# Nanobody design against a Chryseobacterium DUF1573 protein

The target is a DUF1573 domain-containing protein from Chryseobacterium sp.

Target sequence: MEAPAAATQEEMVKEAQSNPLTTLALSESNFEFGKVKKGEHVQHVYEVTNTGKNPLIISQVKPGCGCTVPDYTHEPILPGQKGSITLKFDSSNFDGLVNKQAEVYANVEKAPIVITFSADVQPK

Starting nanobody, numbered sequentially along the chain: QVQLVETGGGLVQPGGSLRLSCAASGFTFSKHNFGWARQVPGKGLEWVSYIASSGTAAYQDSVKGRFTISRDNAKSTVYLQMNSLKPEDTAVYYCATYLSSGYDDDDDISWGQGTQVTVSS

Predicted structure:
């Protein structure tokens, strides 16, 4: 029995928008780690607020590279409540300035929502 | 025909408990998310609790620790266990689900008829 094929962006958007739409606000859409020693694992938590009238469901967070490991609130987020998206960056294979992103799939009109971070990876 | 039927409401003293049930029919229960919303007289409808098809659940802050939503896919039923009830919990409670039509998200919410919960000495 084979593992299921990875979902396309179109499938991820369709699944996310299969719930009644709501709106969200992020504490920020970009975060700067600044100087990071090569080999360090750093992370940042983006706060998400449900600003609409229906439950907010984050169905998936898709990073742009394997260097980034996401996590996020899997429970529904009711109107006025908050959830989080965590991006953990592994700097082991980078040198100097990096910019990375992740796509957030949720029941909002402009899915996916892009969040980003930057770092300046320094020699050990 | 899609139906959501709530039962289990009634009159209860402060500190008491009630268990609401929502029997669903006319669609594939296990693939849908369900919620309980309430309407206090003279106020708008507010979501009290929501449970995803995965079984993950959310609660309004005012009911956390007192209310528990659950689902039984075999019985096509959603429950709301309400403990430590307070007079401010008095409302009509509605079961709801989202049934996709592919066109208009807000119009795709199906509601039950509601069940009255009254918390009074």
């Amino acid at each position: 029995m084979e593992a299921p094929a990875a979902a396309t962006q179109e499938e991820m958007v369709k699944e996310a928008q299969s719930n009644p739409l709501t709106t969200l606000a992020l504490s920020e859409s970009n975060f700067e780690f600044g100087k990071v020693k090569k080999g360090e694992h750093v992370q940042h938590v983006y706060e998400v607020t449900n600003t609409g009238k229906n439950p907010l469901i984050i169905s998936q967070v898709k990073p742009g590279c394997g260097c980034t490991v996401p996590d996020y609130t899997h429970e529904p987020i009711l109107p006025g409540q908050k959830g989080s998206i965590t991006l953990k960056f592994d700097s082991s294979n980078f040198d100097g300035l990096v910019n990375k992103q992740a796509e957030v799939y949720a029941n909002v009109e402009k899915a996916p929502i892009v969040i980003t971070f930057s770092a300046d990876v320094q020699p050990k | 025909q899609v139906q959501l039927v709530e039962t289990g409401g009634g009159l209860v003293q402060p500190g008491g408990s009630l268990r609401l049930s929502c029997a669903a029919s006319g669609f594939t229960f296990s693939k849908h998310n369900f919620g309980w919303a309430r309407q206090v007289p003279g106020k708008g409808l507010e979501w009290v609790s929501y449970i995803a098809s995965s079984g993950t659940a959310a609660y309004q802050d005012s009911v956390k620790g007192r209310f528990t939503i659950s689902r039984d896919n075999a019985k096509s039923t959603v429950y709301l266990q309400m403990n430590s009830l307070k007079p401010e919990d008095t409302a009509v409670y509605y079961c709801a689900t989202y049934l996709s039509s592919g066109y208009d998200d807000d119009d795709d919410i199906s509601w039950g008829q509601g069940t009255q919960v009254t918390v009074s000495s």

All structures and outcomes here are computed predictions, not laboratory measurements.

## The binder's CDR loops

The first mutant changes CDR3 aspartate 106, which has no steady target contact, to glutamate. Predicted affinity is essentially unchanged. The longer side chain reaches a hydrogen bond with the target's Asn54, apparently to little benefit, and the starting design stays.

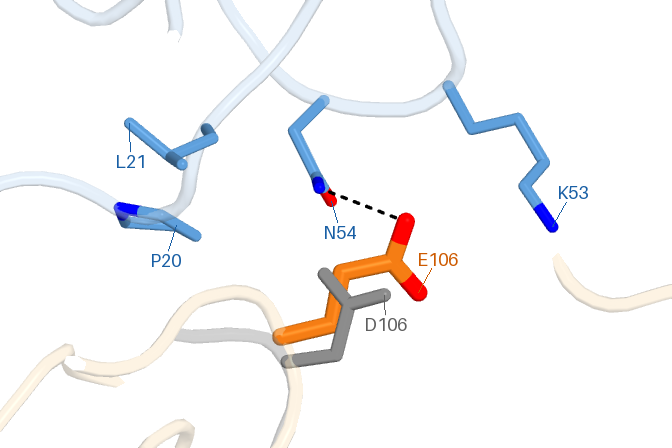
Aspartate 106 to glutamate near the target's Lys53 and Asn54, with the old side chain gray, the new one orange and target residues blue. The close-ups each come from a single predicted structure, whose polar contacts are dashed; only those that persist from model to model count as bonds in the text.

CDR1 asparagine 33, which hydrogen bonds to the target's Asn19, goes to tyrosine. Predicted affinity decreases sharply, and the replacement is dropped. No reliable pose emerges, but the large ring may not fit where the small amide does.

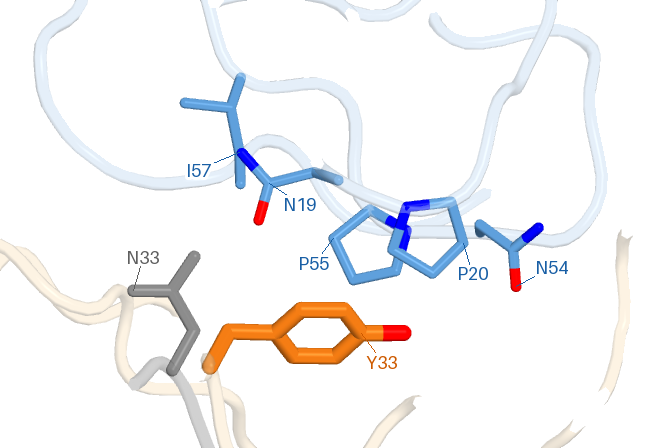
Asparagine 33 to tyrosine, with the target's Asn19, Pro55 and Ile57.

The next mutant pairs asparagine 33 to histidine with CDR2 alanine 52 to isoleucine; Ala52 only grazes the target's Pro76. The pair is predicted to improve binding and becomes the best design so far. His33 keeps the bond to Asn19, while Ile52 packs against the target's Ile57 and Pro76. The added hydrophobic contact is a plausible cause, though neither replacement is tested alone.

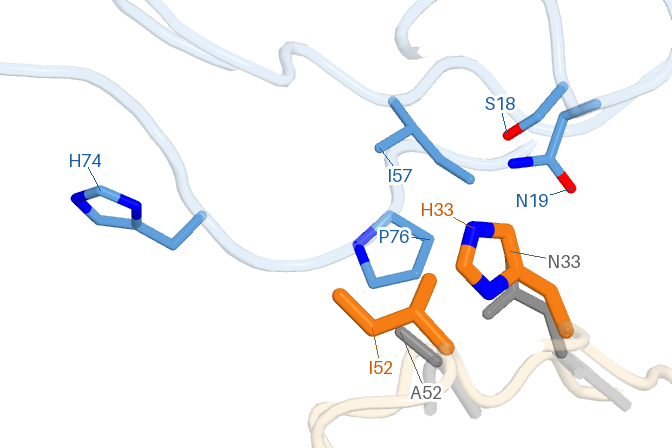
Asparagine 33 to histidine and alanine 52 to isoleucine, with the target's Asn19, Ile57 and Pro76.

Aspartate 106, still without a steady partner, now goes to arginine. This is predicted to impair binding, so aspartate stays. The complex has no dependable pose. Since glutamate is tolerated, the positive charge may be at fault, perhaps because the target's Lys53 is nearby.

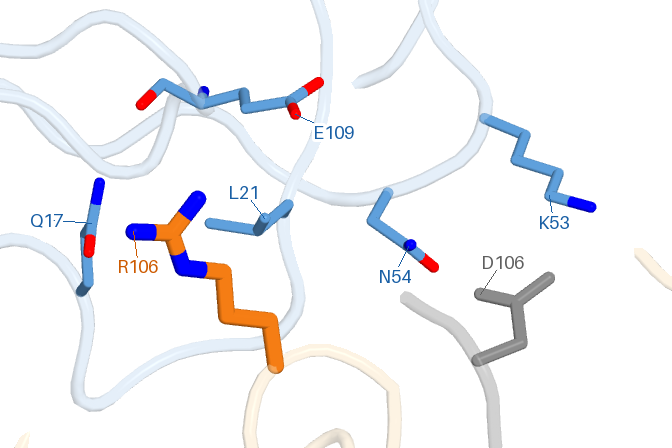
Aspartate 106 to arginine, laid onto the earlier design's pose, with the target's Lys53 and Asn54.

Changing CDR3 tyrosine 103 to methionine alters a residue with no lasting hold on the target. Predicted affinity holds level, and the replacement is not kept. Methionine finds no partner either, suggesting that this position lies outside the interface.

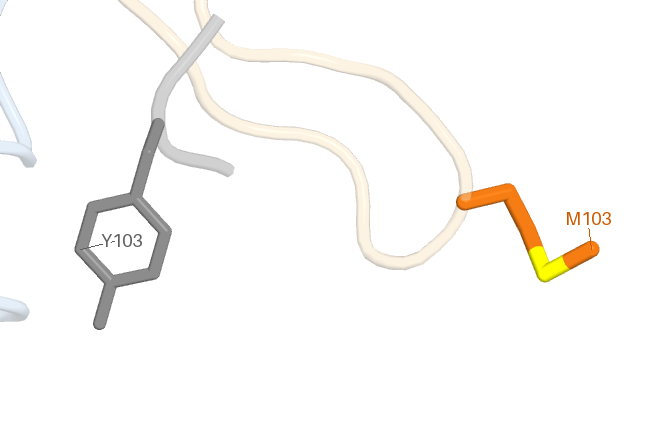
Tyrosine 103 to methionine, with the old binder laid onto the new pose and no target residue close enough to draw.

CDR1 histidine 32 to asparagine comes with CDR3 tyrosine 98 to asparagine. His32 has no steady contact, whereas Tyr98 lies against the target's Ser18, Asn19 and Pro20. Predicted affinity increases, and both replacements carry forward. Asn32 remains unengaged, while Asn98 hydrogen bonds to Asn19. A small amide may suit this polar spot better than a ring, but the two effects cannot be separated.

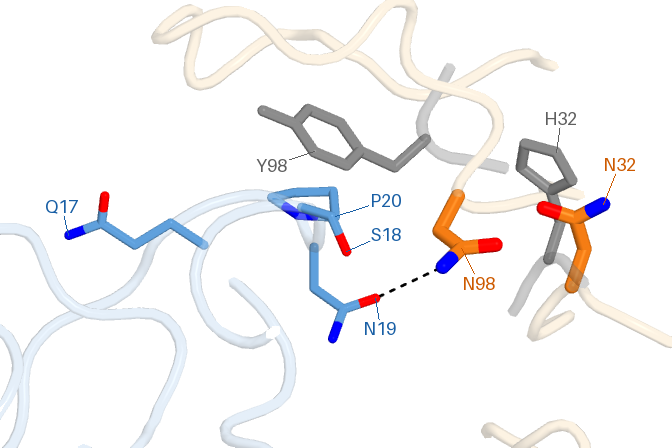
Histidine 32 to asparagine and tyrosine 98 to asparagine, with the target's Ser18, Asn19 and Pro20.

## CDR2 and the target's His74–Pro79 loop

The binder's threonine 56, which rests against the target's Glu75, changes to leucine. Predicted affinity increases greatly, making this the best design so far. Leu56 packs on His74 as well as Glu75. Although both are polar, the histidine ring and glutamate's methylene groups offer surfaces that a longer hydrophobic side chain can cover, which probably explains the gain.

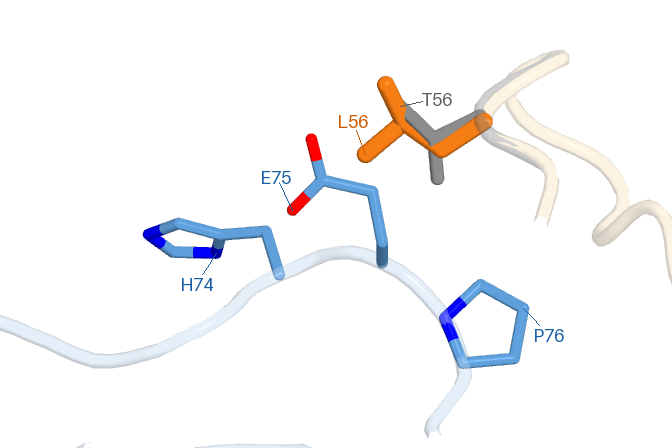
Threonine 56 to leucine, with the target's His74, Glu75 and Pro76.

Next is tyrosine 50 to glutamine, at a position that packs on the target's Pro55 and Pro76. The replacement is predicted to impair binding severely and is discarded. No convincing pose remains. Aromatic rings stack well on prolines, and a flexible amide likely cannot supply that support.

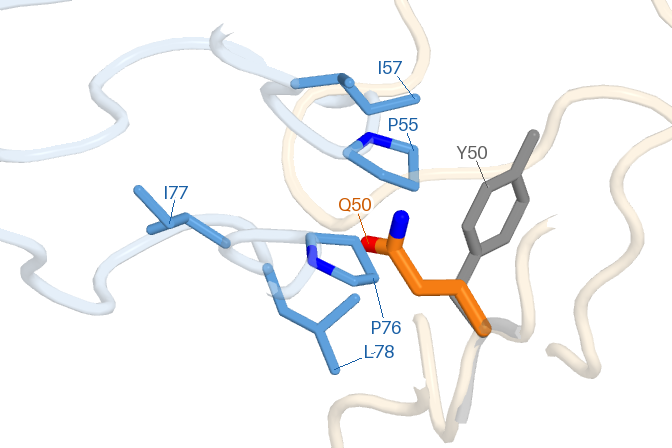
Tyrosine 50 to glutamine, laid onto the earlier design's pose, with the target's Pro55 and Pro76.

Alanine 58, tucked against the target's Pro76 and Leu78, becomes tryptophan. A steep decrease in predicted affinity follows, so alanine stays. The pose is too uncertain to read, but a space that suits a methyl group probably has no room for an indole.

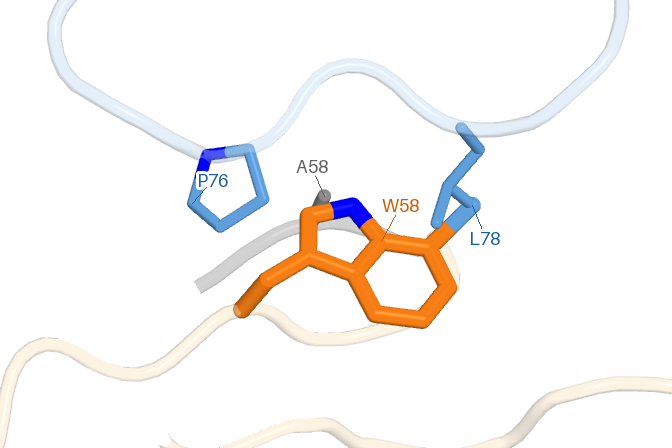
Alanine 58 to tryptophan, with the target's Pro76 and Leu78.

## The flanks of CDR3 and CDR2

In CDR3, asparagine 98 to phenylalanine is combined with isoleucine 109 to glutamate. Both original residues touch the target's Pro20, and Asn98 also bonds to Asn19. Predicted affinity decreases, and neither replacement is kept. Phe98 still packs on Pro20 but cannot make the hydrogen bond, while Glu109 has no steady contact. Either loss could be responsible.

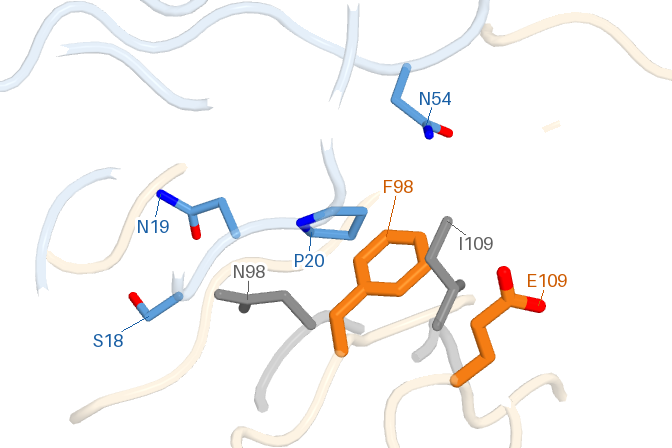
Asparagine 98 to phenylalanine and isoleucine 109 to glutamate, with the target's Asn19 and Pro20.

The binder's alanine 57, which only brushes the target's Glu75 and Pro76, goes to threonine. Binding is predicted to stay about the same, and alanine is retained. Thr57 remains just as peripheral. A hydrogen bond appears between framework Trp47 and the target's Asn54, without evident effect.

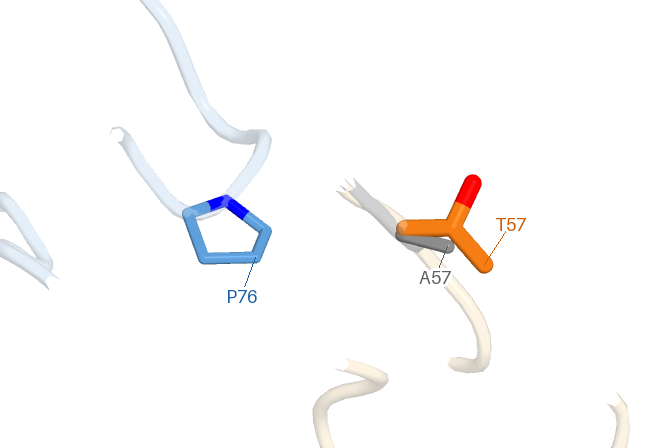
Alanine 57 to threonine, with the target's Pro76.

Another mutant joins alanine 57 to valine with tyrosine 59 to tryptophan; Tyr59 bonds through its backbone to the target's Gln81. Together they are predicted to impair binding and are set aside. Both positions keep their contacts, but the binder's Ile52 loses its packing on the target's Ile57. The extra bulk may shift CDR2, though which replacement matters is unclear.

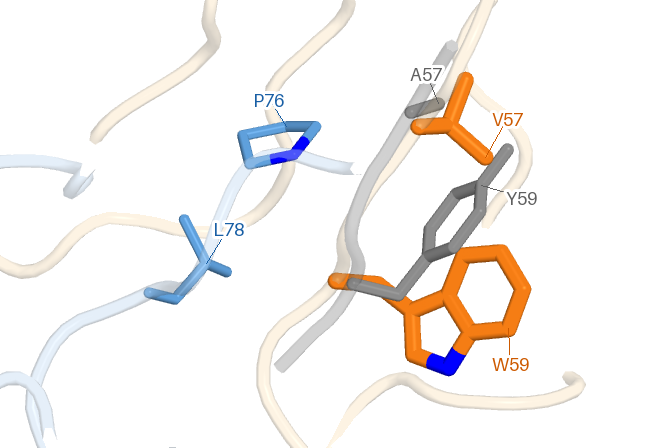
Alanine 57 to valine and tyrosine 59 to tryptophan, with the target's Pro76 and Leu78.

## Around the target's Pro20 and His74

The binder's isoleucine 109, which packs on the target's Pro20, changes to tyrosine. This is predicted to improve binding and gives a new best design so far. Tyr109 spans Pro20 and the target's Asn54, and the binder's Asn98 gains packing on Asn19. The broad ring seems to bridge target loops that are distant in sequence.

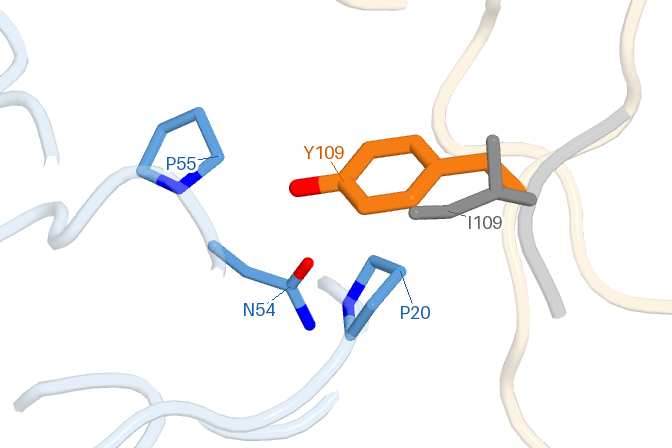
Isoleucine 109 to tyrosine, with the target's Pro20, Asn54 and Pro55.

Leucine 56 to tyrosine is tried alongside CDR3 aspartate 107 to threonine. Leu56 covers the target's His74 and Glu75, while Asp107 scarcely reaches Pro20. Predicted affinity hardly moves, and the pair is not adopted. Tyr56 covers the same residues, Thr107 packs on Pro20, and the binder's His33 gains packing on Asn19. The contacts do not explain why this brings no gain.

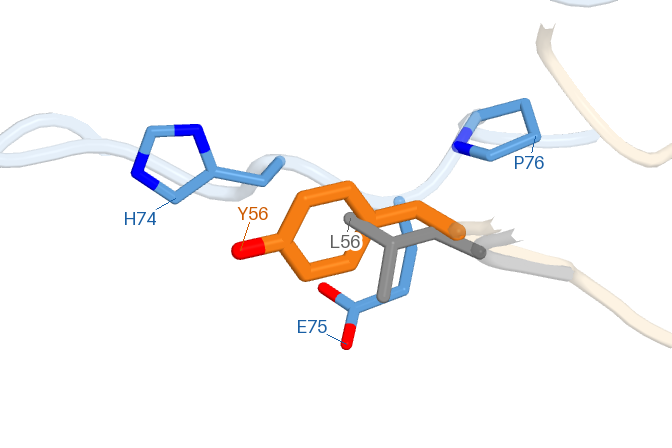
Leucine 56 to tyrosine, with the target's His74, Glu75 and Pro76.

Aspartate 107 to arginine accompanies tyrosine 109 to phenylalanine, the former at the edge of the target's Pro20 and the latter on Pro20 and Asn54. Predicted affinity is steady, so the best design so far stands. Arg107 bonds to the target's Gln17 backbone and packs on Ser18, and Phe109 adds Pro55 to its contacts. The binder's Asn98 loses its packing on Asn19, so gains and losses may cancel.

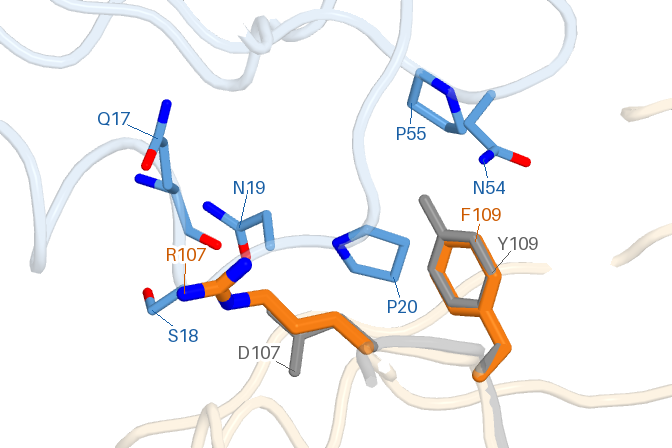
Aspartate 107 to arginine and tyrosine 109 to phenylalanine, with the target's Gln17, Ser18, Pro20, Asn54 and Pro55.

## The whole interface

The best design overall carries Asn32, His33, Ile52, Leu56, Asn98 and Tyr109. Its interface is modelled with confidence, and its predicted affinity is far above the starting nanobody's.

Final sequence: QVQLVETGGGLVQPGGSLRLSCAASGFTFSKNHFGWARQVPGKGLEWVSYIISSGLAAYQDSVKGRFTISRDNAKSTVYLQMNSLKPEDTAVYYCATNLSSGYDDDDDYSWGQGTQVTVSS

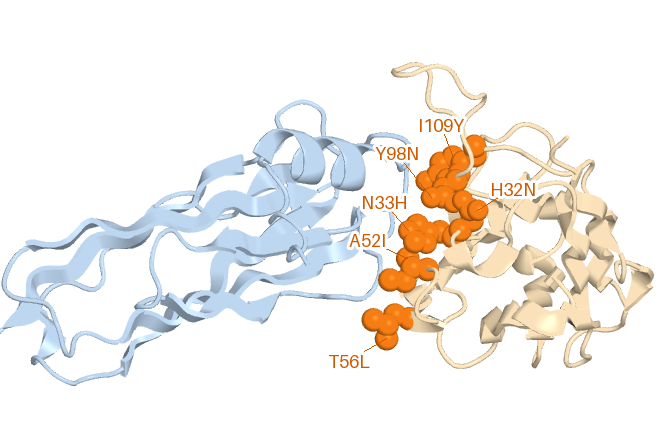
The final complex, with the target pale blue, the binder pale orange and side chains that differ from the start as orange spheres.

The predictions favor a binder that covers the target's proline-rich loops with well-fitted hydrophobic and aromatic side chains. In CDR2, that means Tyr50 on Pro55 and Pro76, Ile52 on Ile57 and Pro76, a small residue at 58, and leucine or perhaps tyrosine at 56 over His74 and Glu75. Framework Trp47 packs on Pro55 and Pro79 and bonds to the Lys53 backbone, while Asp61 and the Tyr59 backbone bond to Gln81; Trp47 and Asp61 remain untested.

In CDR3, they favor a small polar residue at 98 for the target's Asn19 and an aromatic ring at 109 across Pro20 and Asn54. The binder's position 33 accommodates asparagine or histidine, with His33 resting on the target's Ile57 in the final model.

They argue against tyrosine at binder position 33, glutamine at 50, tryptophan at 58 and arginine at 106, and against pairing Phe98 with Glu109 or Val57 with Trp59. Extra contacts from peripheral positions 106 and 107 bring no predicted gain in these mutants.